Client: The target is a gp53-like domain-containing protein from Siccibacter, with this sequence: MGNGQNQLPDMSLFGAYLNSNGYQYLPSGLIIQWGKIRIEYSSPHTAYTVAGGSVNRFSGTGTFPVTFPNAVLAILGTSNDVANAHISSVYASSAQGFQWSHHSTQPYLASAGGGNGFTWFAFGY

The starting minibinder is: MSSKEILEEIEEIVDEKFDSILENIREYAESGKGNEELAKFFIELIKINRKEAKKVFKKLIKKLQ

A model of the two together, with the target as the first chain:
């Protein structure tokens, strides 16, 4: 497969780290990366009111397992599938990492522990 | 499997994920402790996120062509 003229590339020749936070280099020079962010509800946050209800906003940064040599083309984050209303947003802040925010109607639980999080996916070159 | 068929499969997975999130928000609204107007606000944001997720995967599939 990897030696043939019109054959599919041998993927073992492209760097990868296949873990919960990981990456895969692809033949075209494209890189896909993925991971998870854990958000403790005891973490610093701000409360705000919208539509007559209270929402807690958490924010932070994340680091890509490898730095994109040229550019991040896209990033996506999806919040954990748990009760309450919540949403996570991510956006690339550099070739090395991203910023995120998480908004939740979950009551503040600073002393009791607990948390949420999101899964992210990015690609670039 | 064709790129079109792969994208359709991905879009089904995206829809399943976001339908689960939307159901959790509806349960929050119906719980007696929920805020229905706040739930509506989140529902609209989640619908936007669903559209953006589909765009991201469509862009990825196009780059793999």
């Amino acid at each position: 497969m990897g030696n043939g003229q019109n054959q599919l590339p041998d993927m073992s020749l492209f760097g990868a780290y296949l873990n919960s936070n990981g990456y895969q280099y692809l033949p075209s020079g494209l890189i896909i990366q993925w991971g998870k962010i854990r958000i403790e509800y005891s973490s610093p946050h701000t409360a705000y009111t919208v539509a007559g209800g209270s929402v807690n906003r958490f924010s932070g940064t994340g680091t890509f397992p490898v730095t994109f040599p040229n550019a991040v083309l896209a990033i996506l984050g999806t919040s954990n599938d748990v009760a309450n209303a919540h949403i996570s947003s991510v956006y690339a802040s550099s070739a090395q990492g991203f910023q995120w925010s998480h908004h939740s109607t979950q009551p503040y639980l600073a002393s009791a522990g607990g948390g949420n999080g999101f899964t992210w996916f990015a690609f670039g070159y | 499997m064709s790129s079109k068929e792969i994208l359709e499969e991905i879009e089904e997975i995206v829809d399943e994920k976001f339908d689960s999130i939307l159901e959790n928000i509806r349960e929050y609204a119906e719980s007696g402790k929920g805020n229905e107007e706040l739930a509506k606000f989140f529902i609209e944001l989640i619908k936007i996120n669903r559209k953006e997720a589909k765009k991201v995967f469509k862009k990825l599939i196009k780059k793999l062509q």

Consultant: Every structure and effect on binding here is a computed prediction, plausible perhaps but never measured.

Client: The first design makes N35→L in the binder's loop and F57→L in its second helix. How does it fare?

Consultant: It ranks far worse, and no reliable bound arrangement emerges. In the starting binder, N35 hydrogen-bonds to the backbone of target G52, and F57 rests against target L76 and F121. Leucine cannot make that side-chain bond and offers less surface than phenylalanine, so either replacement could be responsible.

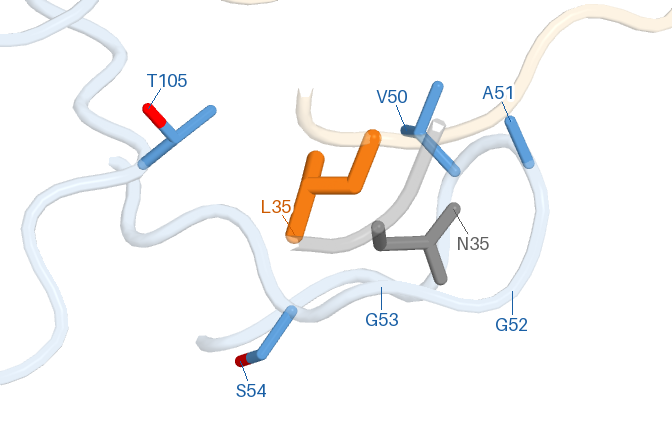
N35→L near target A51, G52 and G53, with the old side chain gray, the new one orange and target residues blue. Each close-up shows one of several predicted models, with close polar atoms joined by dashes; only those that persist from model to model count as bonds in the text.

Client: What about I46→E/N49→H, both in the second helix?

Consultant: Computed binding goes up. E46 still lies against target I87, as the isoleucine did. H49 gives up the asparagine's contact with I87, but meets target T78 and hydrogen-bonds to the backbone of G77. Binder K63 also reaches target L73. The longer polar side chain at 49 may help, though the replacements aren't separated. This becomes the parent sequence, the best so far and the base for further changes.

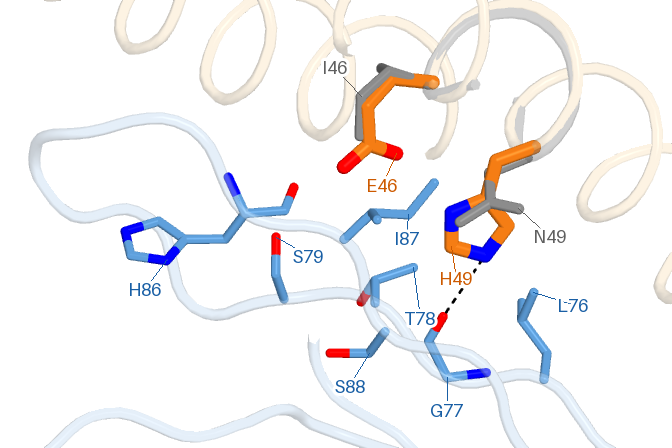
I46→E/N49→H beside target G77, T78 and I87.

Client: And I21→Q/Y28→F in the first helix?

Consultant: That is a better predicted binder, and both replacements carry forward. I21 only grazed target S79, whereas Q21 settles against it and hydrogen-bonds to the backbone of S79 and D81. F28 keeps the tyrosine's contacts with target N84 and T105 and also touches A85. Elsewhere, the binder's N-terminal end gains contact with target L26 and L30, while H49 loses its bond to G77. An amide plausibly suits the exposed backbone near 21, but F28 may contribute too.

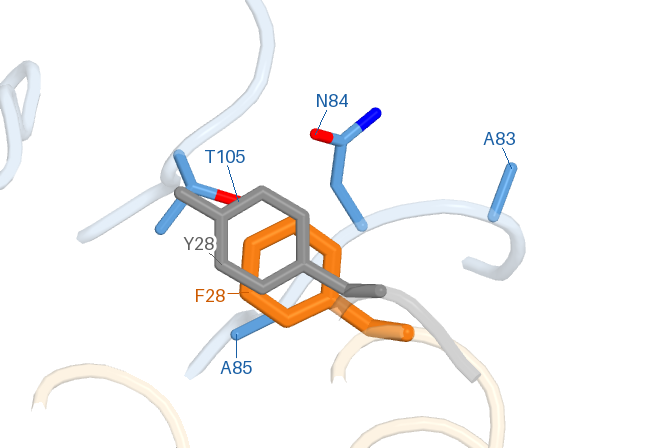
Y28→F among target N84, A85 and T105.

Client: What happens with N24→S/F28→Y/F42→V?

Consultant: Computed binding drops sharply. Binder F42 nestles among target V55, A85, H86, I87, H103 and T105, and valine reaches only A85. S24 bonds to the backbone of target V82 in place of A83 and N84, while Y28 keeps the same neighbours as F28. Underfilling the site around 42 is my leading suspect, though it isn't isolated.

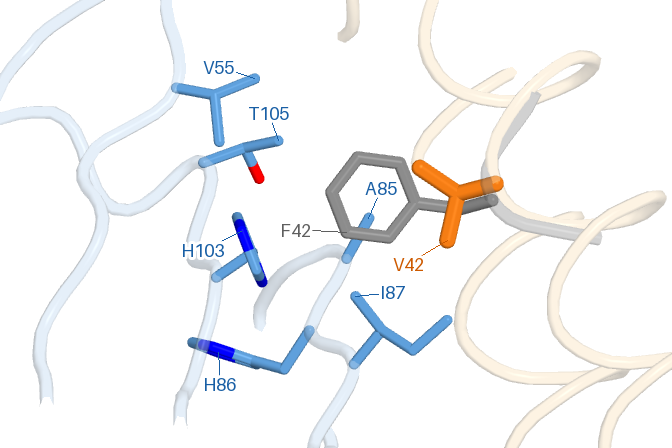
F42→V facing target V55, A85, H86, I87, H103 and T105.

Client: How about neighbouring arginines, L45→R/E46→R?

Consultant: The design ranks worse. R45 largely loses the leucine's contact with target I87. R46 stays against I87 and bonds to the backbone of target H86, and binder K17 gains a salt bridge to target D81. However, binder F18 leaves target T78, and H49 loses a bond to the backbone of target S88. The new polar contacts apparently don't make up for those losses.

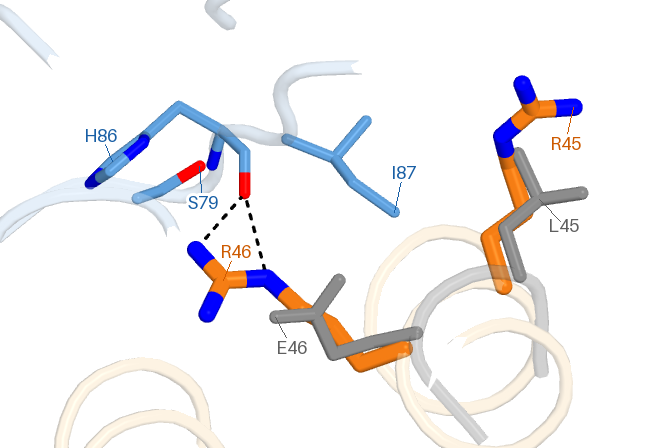
L45→R/E46→R near target S79, H86 and I87.

Client: What does E9→Q/Q21→Y do in the first helix?

Consultant: It makes a poorer predicted binder. Position 9 has no lasting contact with the target either way. Y21 lies against target S79 and H86, trading the glutamine's backbone bonds to S79 and D81 for a bond to the backbone of H86. Binder F28 also slips from target A85 and T105, so the bulky ring may disturb how this helix sits.

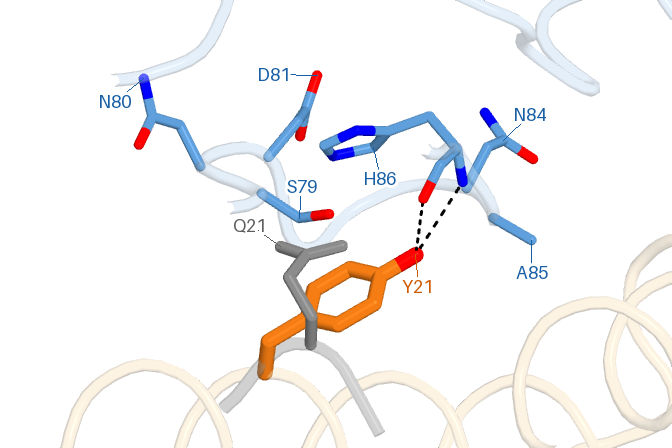
Q21→Y beside target S79, D81 and H86.

Client: And I13→M/Q21→F/F57→I, spread over both helices?

Consultant: That is predicted to bind much more weakly. F21 touches target H86, but its ring cannot replace the glutamine's hydrogen bonds. M13 meets target F121 where I13 met F14 and L18, and I57 keeps target L76 but loses F123. Binder L7 and I10 lose hydrophobic contacts too, so the damage may have several sources.

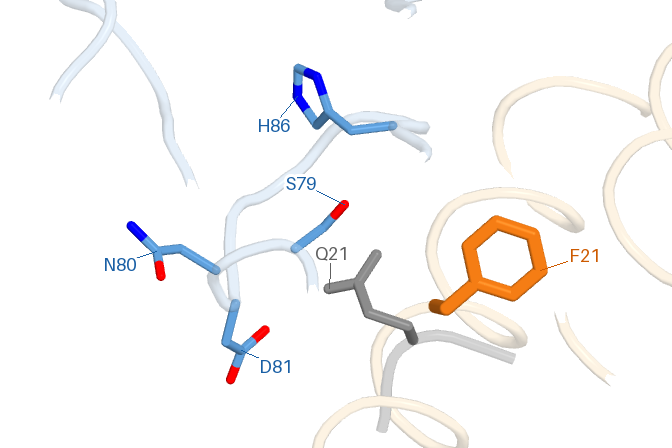
Q21→F near target S79, D81 and H86.

Client: What is predicted for S3→R/N24→I/N35→L?

Consultant: It ranks far worse, with a placement too uncertain to read contacts from. In the parent sequence, S3 touches target L26, N24 bonds to the backbone of target A83 and N84, and N35 to that of A51. Hydrophobic replacements for the asparagines cannot make those bonds. N35→L also appeared in the first design, but never alone.

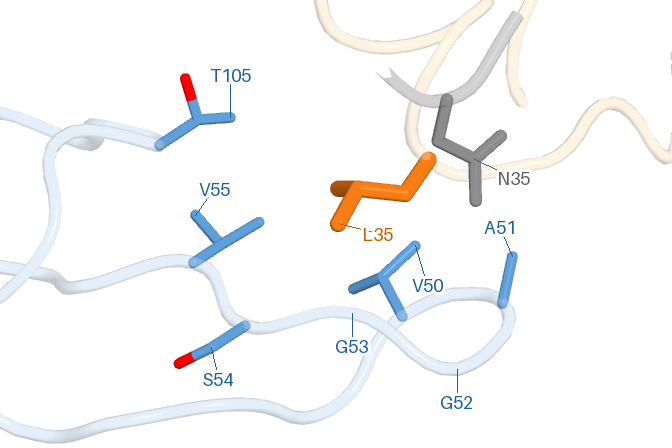
N35→L by target V50, A51, G52 and G53.

Client: Suppose the binder takes L7→F/F41→P, one in each helix?

Consultant: Computed binding is about unchanged, so the parent sequence stays. F7 extends the leucine's contacts with target L30 and F123 to L26 and I32. P41 scarcely reaches target V50, which F41 lay against, and proline tends to disrupt helices. A gain may offset a loss, or neither replacement may matter much.

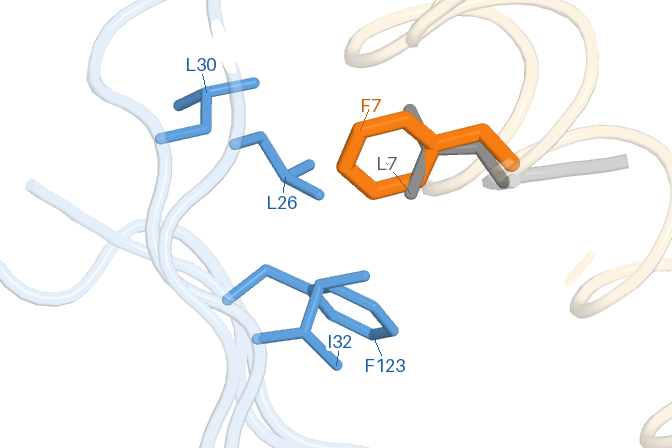
L7→F among target L26, L30, I32 and F123.

Client: And L7→F/E9→V/E46→R?

Consultant: This one is a much poorer predicted binder. F7 makes the same broader contacts, V9 stays clear of the target, and R46 hydrogen-bonds to target H86 while still touching I87. Binder I6, I10 and F18 lose target L26, F14 and T78, respectively. Both designs with R46 lose that F18 contact and rank lower, which casts suspicion on the arginine, but the contacts don't explain so large a drop.

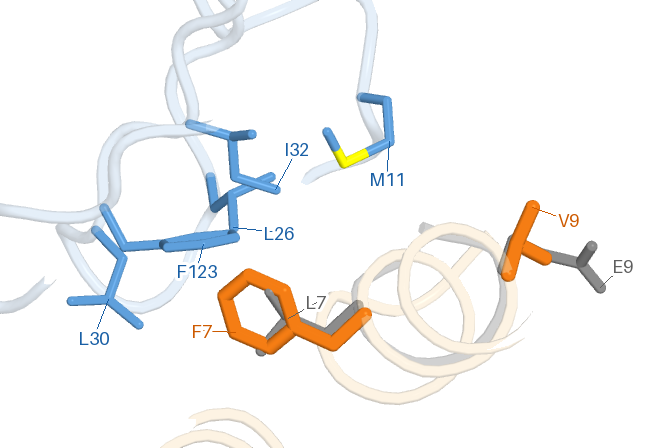
L7→F/E9→V with target M11, L26, L30, I32 and F123.

Client: What about N35→F/L38→E, in the loop and early in the second helix?

Consultant: Computed binding goes down. F35 exchanges the backbone bond to target A51 for contact with T105 and Q106. E38 bonds to the backbone of target G53 and touches V50 and V55, but loses the leucine's contact with T105. A carboxylate between valines may be costly, since it must shed water, although losing N35 could matter as well.

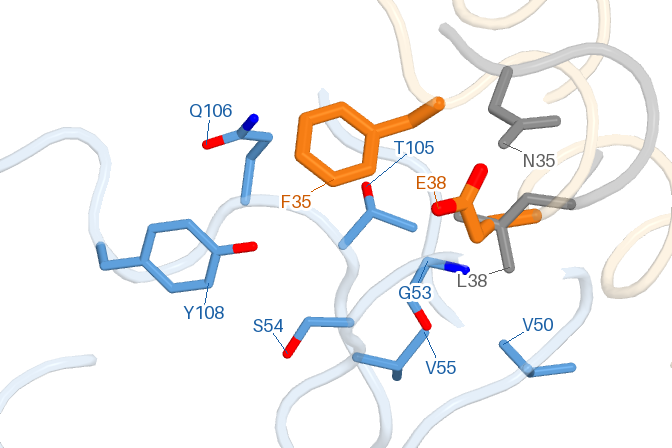
N35→F/L38→E near target V50, G53, V55, T105 and Q106.

Client: How does S3→N/E9→R do, near the binder's N-terminus?

Consultant: It ranks worse. N3 adds target P27 to the serine's contact with L26, and R9 reaches target M11 and F14, where the glutamate had no steady partner. Binder I6 loses target L26, but mostly contacts are gained, so they don't account for the result.

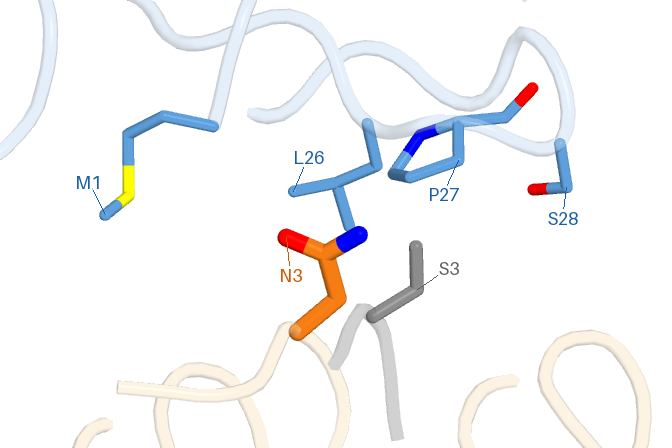
S3→N beside target L26, P27 and S28.

Client: And Q21→R/L38→G/L60→A?

Consultant: Computed binding falls steeply, and the binder finds no dependable position on the target. Glycine removes the side chain that met target V50, G53 and T105, and alanine shortens the one that met L73 and F123. Arginine replaces the amide bonded to target S79 and D81. With separate parts of the interface changed together, I can't apportion the loss.

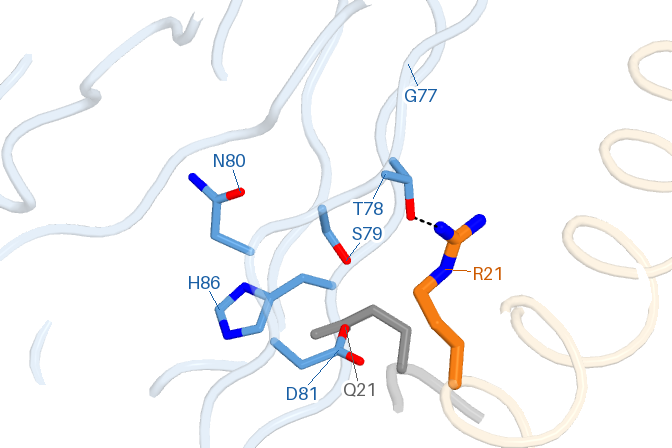
Q21→R near target T78, S79, D81 and H86.

Client: What comes of I10→E/F28→Y/F57→I?

Consultant: It ranks far worse, again without a trustworthy complex. Binder I10 sits among target F14, I32 and F121, an oily setting that probably suits glutamate badly. I57 removes the ring that touched target L76 and F123, and Y28 restores the starting residue. Every design that shrinks F57 falls far behind, though always with other replacements.

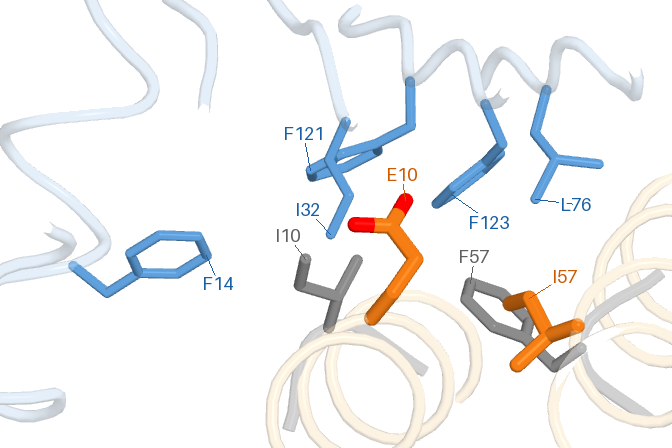
I10→E/F57→I overlaid on the parent's pose, with target F14, I32, L76, F121 and F123.

Client: How about Q21→F/V56→I?

Consultant: It is predicted to bind far more weakly. I56 touches target A74 and L76 just as the valine did, although binder A53 loses L76 and V14 gains it. F21 again gives up the backbone bonds to target S79 and D81 for contact with H86. That loss seems the likelier cause, and it would fit the poorer ranking with Y21 too.

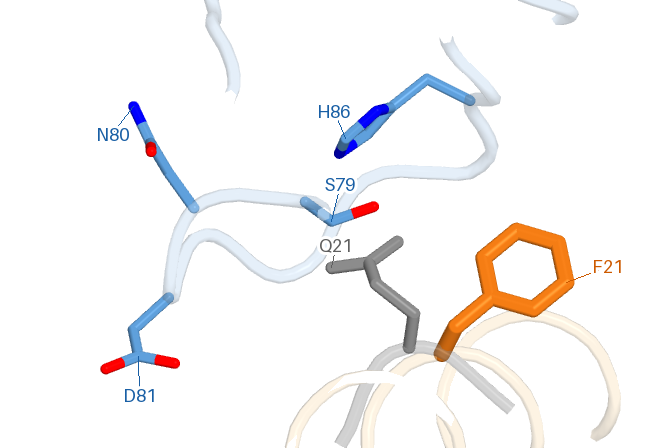
Q21→F facing target S79, N80, D81 and H86.

Client: And E37→K/K40→N/F42→V, all in the second helix?

Consultant: That is a poorer predicted binder. Position 37 only brushes target A51, and 40 has no steady contact, before or after. V42 retains target A85, H86 and I87 but no longer reaches V55, H103 or T105. Both designs with V42 rank lower, suggesting that this site prefers the larger ring.

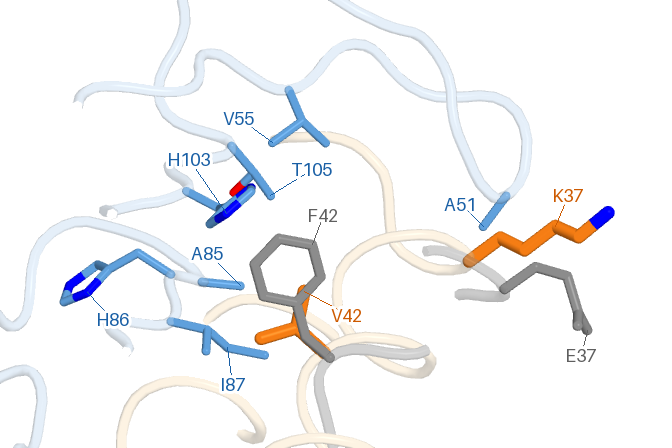
E37→K/F42→V with target A51, V55, I87, H103 and T105.

Client: What does S3→Q/E46→T/H49→Q give?

Consultant: Computed binding goes up, and these replacements are kept. Q3 extends beyond target L26 to P27 and S28, hydrogen-bonding to the backbone and side chain of S28. T46 hardly touches target I87. Q49 keeps the histidine's contact with I87 and its bond to the backbone of target S88, but loses S89. Binder N24 also gains bonds to target D81 and H86. Glutamine's reach at 3 may help, since serine and asparagine show no bond to S28, but the credit can't be assigned.

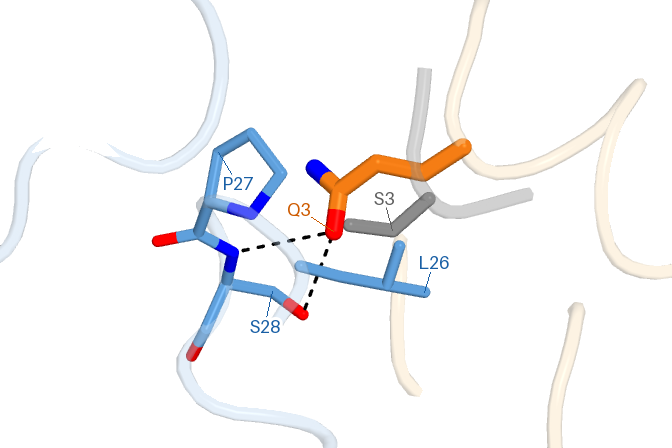
S3→Q alongside target L26, P27 and S28.

Client: Which design is best overall?

Consultant: That last one. It ranks far better than the start, has a confidently predicted interface, and carries S3→Q/I21→Q/Y28→F/I46→T/N49→Q: MSQKEILEEIEEIVDEKFDSQLENIREFAESGKGNEELAKFFIELTKIQRKEAKKVFKKLIKKLQ

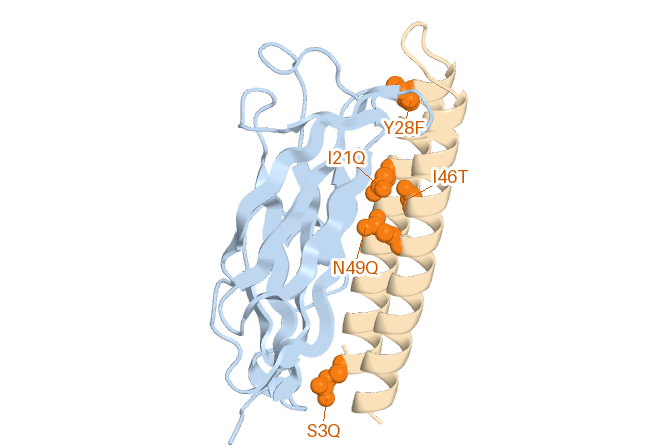
The final complex, with the target pale blue, the binder pale orange and side chains that differ from the start as orange spheres.

Client: So what does this target want from a binder?

Consultant: The predictions favor hydrophobic coverage of two regions, though replacements always came in groups, so each preference is an inference. In one region, binder L7, I10, I13, V14, V56, F57 and L60 cover target F14, L18, L30, I32, A74, L76, F121 and F123. In the other, binder F42 fills the site around target V55, I87 and H103, flanked by L38 near V50 and F28 near A85 and T105.

They also favor neutral amides where the target offers hydrogen-bond partners: binder Q21 at target S79 and H86, N24 at D81 and H86, Q49 at S88 and Q3 at S28. N35 appears worth keeping too, since every design replacing it ranks lower.

They disfavor designs with smaller side chains at binder positions 42, 57 or 60, glutamate at 10 or 38, glycine at 38, an aromatic ring or arginine at 21, or arginine at 45 or 46. Extra contacts alone are a poor guide, and the safer course is to preserve the hydrophobic fit and the hydrogen bonds to the target's backbone.